# Substitutions in a minibinder against a PASTA domain-containing protein

The target is a PASTA domain-containing protein from Actinomycetota.

Target sequence: MANTRVHRLISDGPPIRTWVMPDLGGLGRQRAESWVEDSGFRVTVRQVRITGRPAGTVVGQLPLAGYPIRSNDIVELTVAR

Starting minibinder: DNYEIKFLLAGFKSDDPLGKALIKLLKRMQKVAQKVYLSEDERRELIRLFQEATKFLIEPENYDDKETKKLAKKVEKAIEKILKKQ

Predicted starting complex, target first:
């Protein structure tokens, strides 16, 4: 019987390294972006209007804090404006 | 199964002796977490300490030396507690 599970939803390239994602919430955008880039990851930023939060503050992230980040993931920061 | 815990530490840098010491302690915490069986509660505590330390290391201006030393002591104690059960 042939193996039918090749290339389904799983990469068959080299093993992907995984780390625990830190909590970047509350940090200034520039510091958080720089840290992500210094850690070897690409970062994208989206801005949202949120009353009661200082402009330029990280209010969300993907991957979530405490969850895995993998070597080819892109970090998304949500920043208050 | 036990997930191997690997903290994302590559981006941390510090010009301050306390910050450098905290980074070194996180690296020790990482090594212990990779060599020793951890209960779920122990894993959660180490992850919590890592998340707290991240704030101290990325925006150190928000914390004084007493606060930073207190966190470093918490990390040391967590490492020691895990090693004593061996």
């Amino acid at each position: 019987m042939a193996n039918t599970r090749v290339h389904r939803l799983i990469s068959d390239g080299p093993p992907i390294r995984t780390w625990v994602m830190p909590d970047l919430g509350g940090l200034g955008r520039q510091r958080a972006e720089s840290w992500v880039e210094d850690s070897g990851f690409r970062v994208t930023v989206r801005q949202v209007r949120i009353t009661g939060r200082p402009a330029g503050t990280v209010v969300g992230q993907l991957p979530l804090a405490g969850y895995p980040i993998r070597s080819n993931d892109i970090v998304e920061l949500t920043v208050a404006r | 199964d036990n997930y191997e815990i690997k903290f994302l530490l590559a981006g941390f840098k510090s010009d301050d002796p306390l910050g450098k010491a905290l980074i070194k302690l996180l690296k020790r915490m990482q090594k212990v977490a990779q060599k020793v069986y951890l209960s779920e509660d122990e894993r959660r505590e180490l992850i919590r300490l890592f998340q707290e330390a991240t704030k101290f290391l990325i925006e150190p201006e928000n914390y004084d030396d007493k606060e930073t030393k207190k966190l470093a002591k918490k990390v040391e104690k967590a490492i020691e507690k895990i090693l004593k059960k061996q």

All structures and effects on binding described here are computed predictions rather than measurements.

## Ala10Phe/Gln51Glu/Ile58Thr/Glu61Asp

With Ala10Phe/Gln51Glu/Ile58Thr/Glu61Asp, predicted affinity is much lower than for the starting design, and no reliable complex emerges. Originally, Ile58 in the binder's second helix rests against target Leu27, Arg31 and Trp35, and Glu61 forms a salt bridge with that arginine. Threonine offers less hydrophobic surface and aspartate less reach, while Glu51 would put a negative charge beside target Asp23. Any of these could contribute, as could bulky Phe10 near target Ser39.

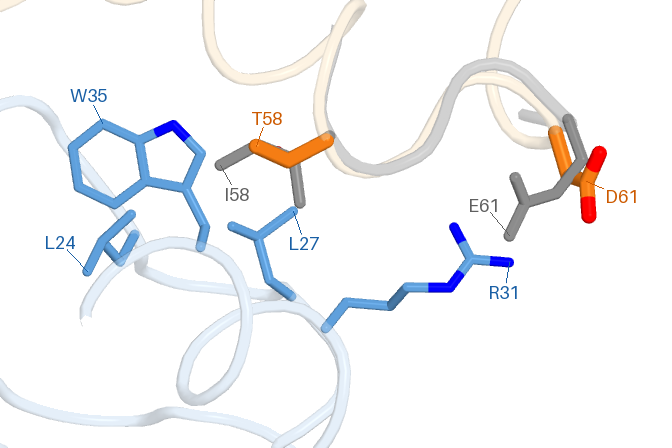
Ile58Thr/Glu61Asp overlaid on the earlier pose near target Leu27, Arg31 and Trp35, with old side chains gray, new ones orange and target residues blue. Throughout, dashed lines are the polar contacts of just the one model drawn; the description keeps to bonds found in a majority of the models.

## Phe7Tyr/Leu8Val/Ala10Gln/Glu59Leu

Phe7Tyr/Leu8Val/Ala10Gln/Glu59Leu ranks far lower, and its binding mode is uncertain. In the running best, binder loop residue Leu8 lies among target Trp19, Pro22, Trp35, Ser39 and Phe41, with Phe7 against target Val20. Valine's branching may suit this largely aromatic patch poorly. Leu59 also cannot supply the side-chain hydrogen bond that Glu59 makes to the backbone of target Gly28.

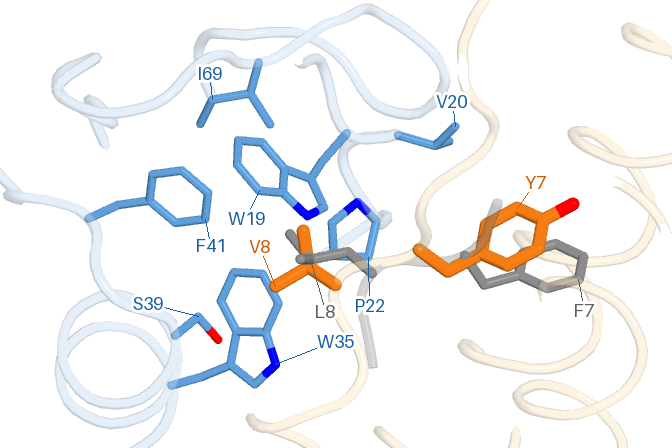
Leu8Val/Phe7Tyr with target Trp19, Val20, Trp35 and Phe41.

## Ile5Met/Phe12Tyr/Thr54Gln/Glu61Arg

The candidate Ile5Met/Phe12Tyr/Thr54Gln/Glu61Arg is a much poorer predicted binder, without a dependable placement on the target. Binder Thr54 normally sits against target Pro22, where a long polar glutamine may fit badly. Arg61 turns the salt-bridge partner of target Arg31 into a like charge. Neither effect can be separated from the loop substitutions.

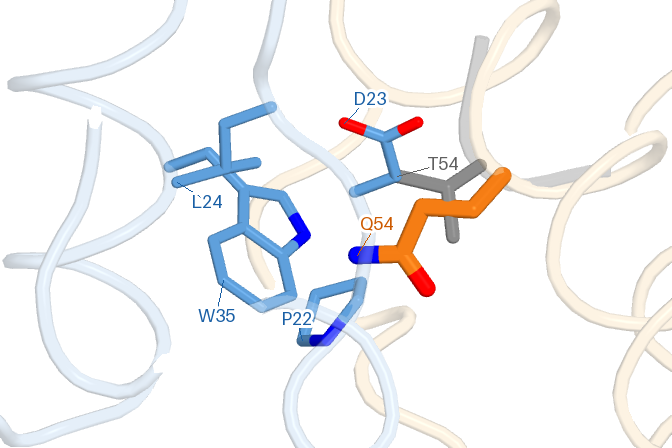
Thr54Gln overlaid on the earlier pose near target Pro22 and Asp23.

## Leu8Glu/Ile47Val

Leu8Glu/Ile47Val is expected to reduce affinity sharply, and the model finds no convincing arrangement. Placing a carboxylate where binder Leu8 meets target Trp19, Trp35 and Phe41 would probably strip it of water without compensation. Val47 also shortens a side chain in the second helix that touches target Val20.

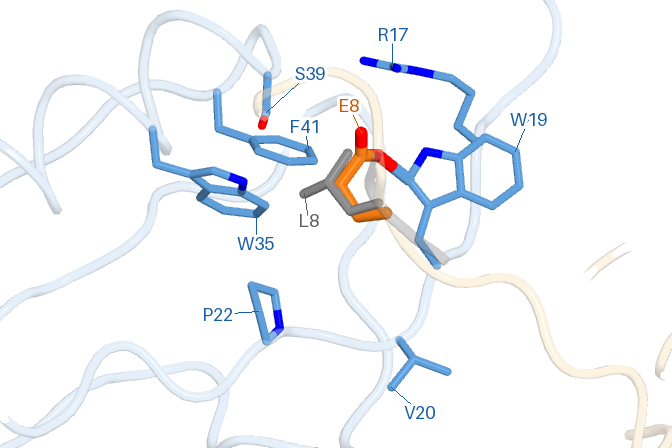
Leu8Glu with target Trp19, Pro22, Trp35 and Phe41.

## Leu8Met/Ala10Ser/Gly11Arg/Thr54Tyr

Predicted affinity falls steeply with Leu8Met/Ala10Ser/Gly11Arg/Thr54Tyr, which leaves the complex poorly defined. Methionine preserves the hydrophobic character of position 8. However, arginine adds bulk where binder Gly11 hydrogen-bonds through its backbone to target Ser39, and tyrosine greatly enlarges the residue facing target Pro22. Crowding is a plausible cause.

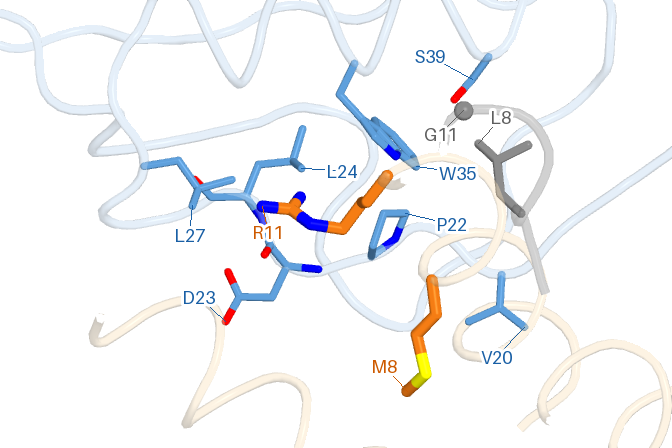
Leu8Met/Gly11Arg overlaid on the earlier pose near target Pro22, Trp35 and Ser39.

## Phe7Met/Gly11Asp/Phe12Arg/Pro60Leu

Phe7Met/Gly11Asp/Phe12Arg/Pro60Leu ranks far below the running best and yields no trustworthy geometry. It removes the binder's aromatic rings from target Val20 and Trp35, and Asp11 could bring a like charge toward target Asp38. Pro60 only grazes target Arg31, although replacing it may loosen its loop.

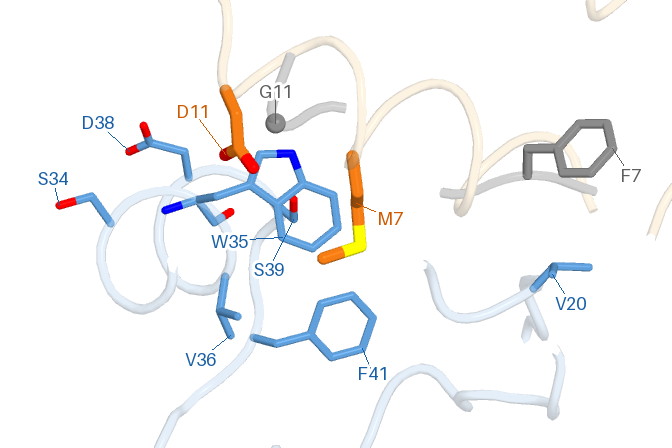
Gly11Asp/Phe7Met overlaid on the earlier pose near target Val20, Asp38 and Ser39.

## Leu8Pro/Gln51Asn

Leu8Pro/Gln51Asn is expected to enhance affinity and becomes the running best. Binder Pro8 keeps contact with target Trp19, Trp35 and Phe41 but gives up Pro22 and Ser39. Proline packs well against aromatic rings and may also stiffen the loop. Asn51 stays against target Asp23, as glutamine did, and adds a hydrogen bond to its backbone. Either substitution could supply the gain, which comes despite binder Phe50 losing contact with target Val20. Both are carried forward.

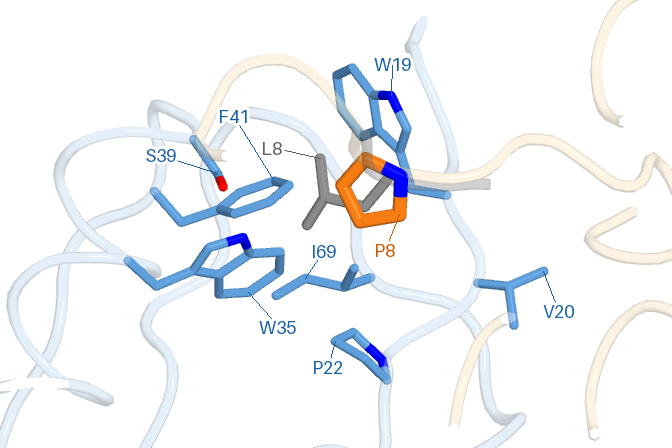
Leu8Pro with target Trp19, Trp35 and Phe41.

## Lys6Arg/Phe7Ile

For Lys6Arg/Phe7Ile, predicted affinity is much lower. Binder Arg6 retains lysine's contact with target Trp19 and its backbone pairing with Val20. It gains a hydrogen bond to the backbone of target Thr18 but approaches the like charge of Arg17. Ile7 loses phenylalanine's packing on target Val20 and only brushes Trp19, which may be the more costly change.

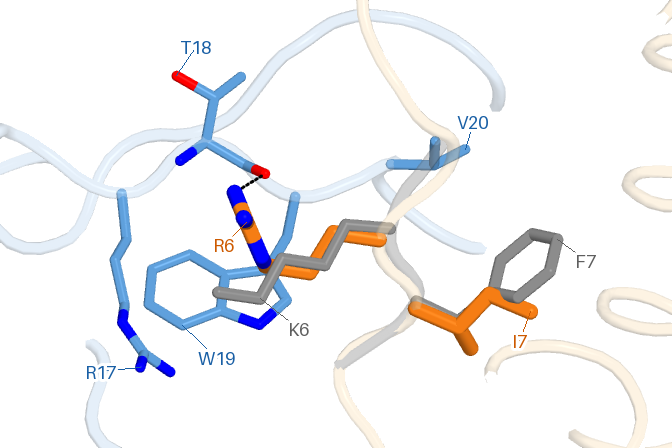
Lys6Arg/Phe7Ile with target Arg17, Thr18, Trp19 and Val20.

## Ile5Arg/Phe12Asn/Phe50Tyr/Ile58Ala

Ile5Arg/Phe12Asn/Phe50Tyr/Ile58Ala is a far poorer predicted binder, with no well-supported complex. Binder Phe12 and Ile58 both cover target Trp35, so asparagine and alanine would probably leave that ring more exposed. Tyr50 adds a hydroxyl to the ring facing nonpolar target Pro22, and Arg5 introduces charge near target Val20.

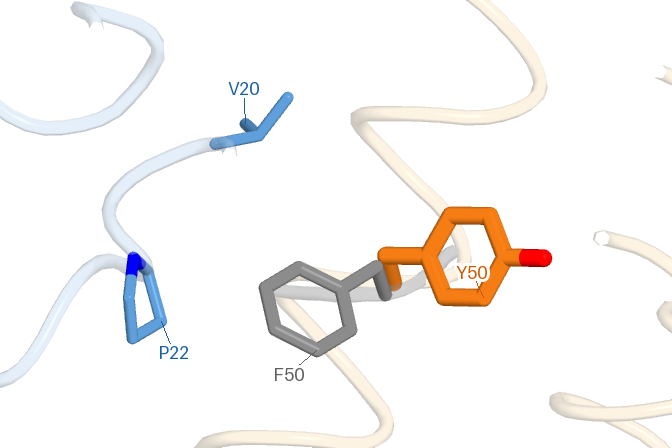
Phe50Tyr overlaid on the earlier pose near target Val20 and Pro22.

## Ile5Leu/Phe12Tyr

The pair Ile5Leu/Phe12Tyr ranks lower. Binder residue 5 still skims target Val20, and Tyr12 lies against target Trp35 as phenylalanine did. The contacts therefore do not explain the decline, although the added hydroxyl may be unwelcome in these hydrophobic surroundings.

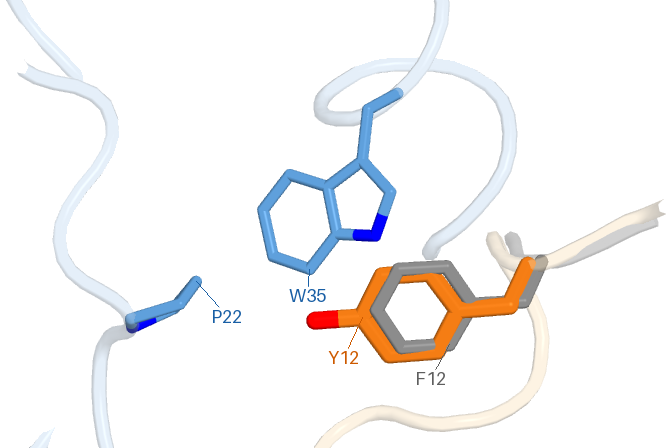
Phe12Tyr with target Pro22 and Trp35.

## Phe12Ala/Pro60Ala

Phe12Ala/Pro60Ala is expected to reduce affinity greatly, and the binder's position becomes uncertain. Alanine cannot replace the ring that binder Phe12 lays against target Trp35. Since Pro60 hardly reaches the target, the missing ring is the likelier cause, though greater loop flexibility may contribute.

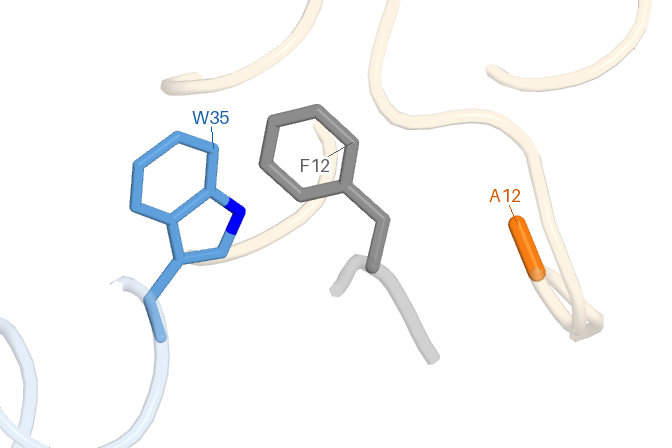
Phe12Ala overlaid on the earlier pose near target Trp35.

## Pro8Phe/Phe12Ile

With Pro8Phe/Phe12Ile, the design ranks much lower. Binder Phe8 keeps proline's partners and also reaches target Pro22, Val36, Ser39 and Ile69, while Ile12 still touches target Trp35. Elsewhere, binder Thr54 exchanges target Pro22 for Trp35, Lys55 loses its salt bridge to target Asp23, and Glu59 loses its hydrogen bond to target Gly28. The reshaped loop appears to gain local contacts by unsettling the second helix.

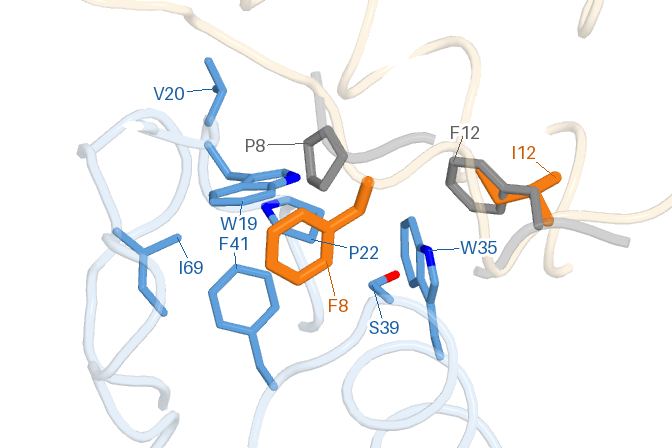
Pro8Phe/Phe12Ile with target Trp19, Pro22, Trp35 and Phe41.

## Glu4Ile/Ile47Val/Asn51Arg/Lys55Ser

Predicted affinity is far lower for Glu4Ile/Ile47Val/Asn51Arg/Lys55Ser, whose docking is unreliable. In the running best, binder Asn51 and Lys55 hydrogen-bond to the backbone of target Asp23 and Gly25, respectively. Serine is probably too short to stand in for lysine, and arginine may be too long for position 51, even though its charge complements target Asp23.

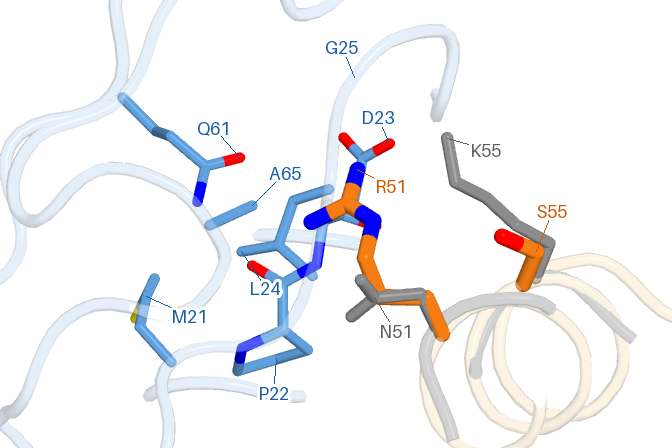
Asn51Arg/Lys55Ser overlaid on the earlier pose near target Asp23 and Gly25.

## Glu4Ala/Asn51Leu/Lys55Arg/Glu61Asn

Glu4Ala/Asn51Leu/Lys55Arg/Glu61Asn is a much poorer predicted binder. Binder Arg55 preserves the links to target Asp23 and Gly25 but leaves Leu27. Leu51 trades its hydrogen bond for packing on target Pro22, Ala65 and Gly66, and Asn61 loses the salt bridge to target Arg31. Binder Ile58 also withdraws from target Arg31 and Trp35. Together these changes suggest a shifted helix whose new contacts do not repay the losses.

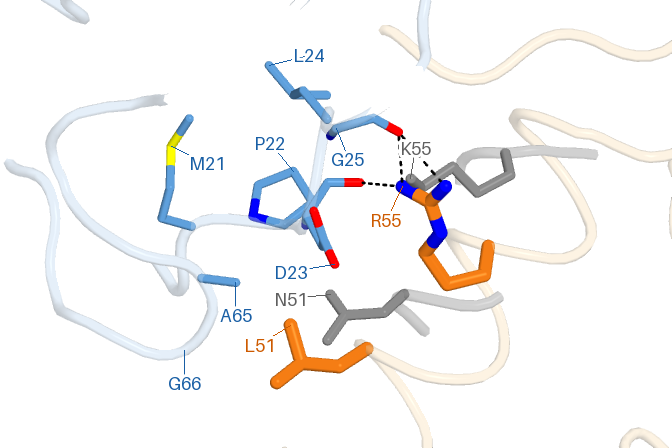
Lys55Arg/Asn51Leu with target Pro22, Asp23, Gly25 and Ala65.

## Lys6Arg/Thr54Val/Phe56Leu/Ile58Leu

Lys6Arg/Thr54Val/Phe56Leu/Ile58Leu has higher predicted affinity, and all four substitutions enter the running best. Binder Val54 replaces threonine's hydroxyl with a methyl group, plausibly a better match for target Pro22. Leu58 no longer packs against target Arg31 but keeps its backbone hydrogen bond there, along with its contacts to Leu27 and Trp35. Position 56 makes no stable target contact before or after.

Binder Arg6 again bonds to the backbone of target Thr18, and now packs against Arg17 despite their like charges. Its presence here suggests that Phe7Ile drove the earlier loss with Lys6Arg/Phe7Ile. No single substitution can be credited with the present gain.

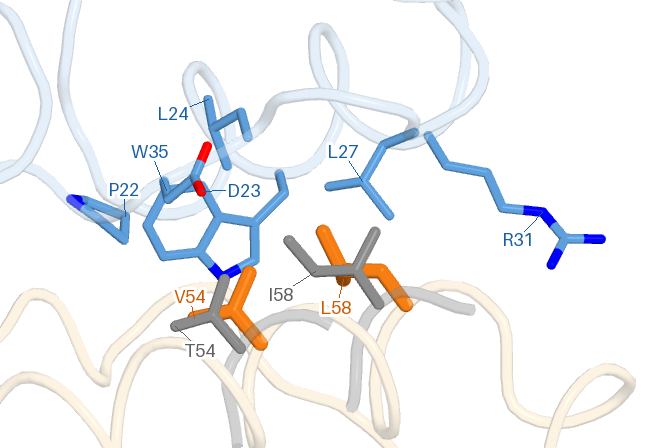
Ile58Leu/Thr54Val with target Pro22, Leu27, Arg31 and Trp35.

## Pro8Lys/Phe12Trp/Phe50Tyr/Lys55Glu

Pro8Lys/Phe12Trp/Phe50Tyr/Lys55Glu ranks far lower, with no credible binding mode. Binder Lys8 puts a charge into the target's aromatic patch, while Trp12 and Tyr50 enlarge the rings facing target Trp35 and Pro22. Glu55 would likely repel target Asp23 and cannot donate lysine's hydrogen bond to target Gly25.

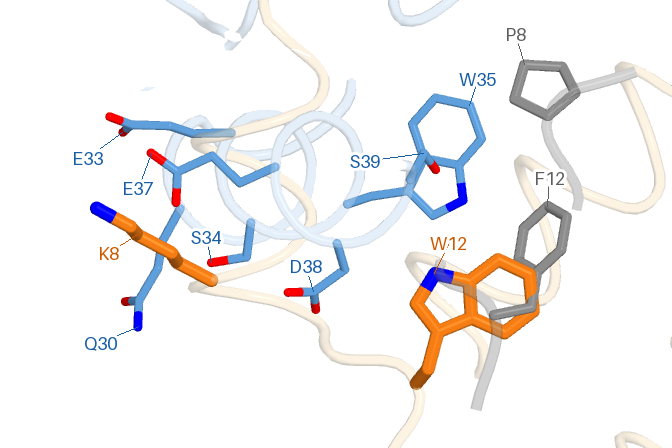
Pro8Lys/Phe12Trp overlaid on the earlier pose near target Trp35, Asp38 and Ser39.

## Lys66Glu/Lys74Asp

Lys66Glu/Lys74Asp leaves predicted affinity essentially unchanged and is not retained. Both positions lie in the binder's third helix and make no lasting target contact with either charge, which probably explains the indifference.

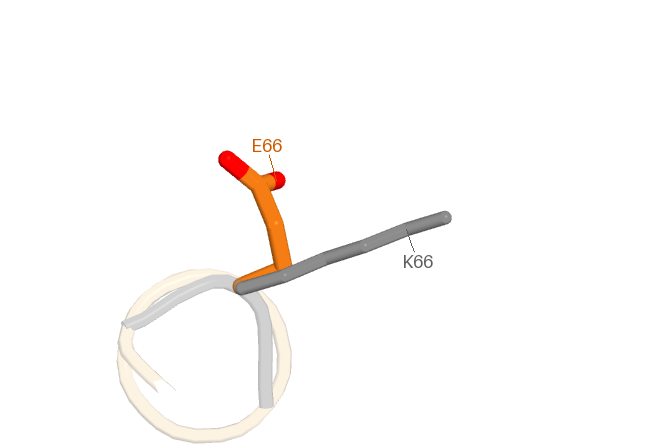
Lys66Glu, with no target residue close enough to be drawn.

## The resulting design and what the target favors

The best design overall carries Lys6Arg/Leu8Pro/Gln51Asn/Thr54Val/Phe56Leu/Ile58Leu. It is a better predicted binder than the starting design, and its interface is modelled with confidence.

Final sequence: DNYEIRFPLAGFKSDDPLGKALIKLLKRMQKVAQKVYLSEDERRELIRLFNEAVKLLLEPENYDDKETKKLAKKVEKAIEKILKKQ

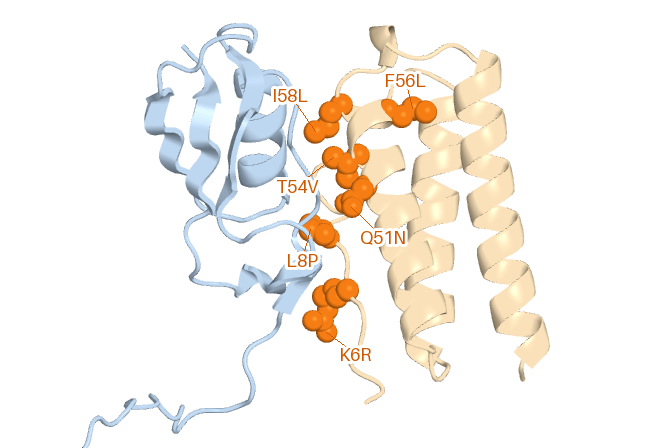
The final complex, with the target pale blue, the binder pale orange and side chains that differ from the start as orange spheres.

The predictions favor closely fitted nonpolar side chains over the target's hydrophobic surface. In the binder's loop, these are proline at 8 against target Trp19, Trp35 and Phe41, and phenylalanine at 7 and 12 against target Val20 and Trp35. In the second helix, Ile47 meets target Val20, Phe50 and Val54 cover target Pro22, and Leu58 rests on target Leu27 and Trp35.

Around this core, the predictions favor polar groups that reach the target's backbone: binder Arg6 to Thr18, Asn51 to Asp23, Lys55 to Gly25 and Glu59 to Gly28. Binder Glu61 supplies a negative partner for target Arg31.

The changes to avoid, judging from combined substitutions, are charge or extra bulk at binder position 8, replacement of Phe7, Gly11 or Phe12, large residues at 54, small ones at 58, and loss of the polar links at 51, 55 and 61. Additional contacts appear to offer little if they displace the second helix.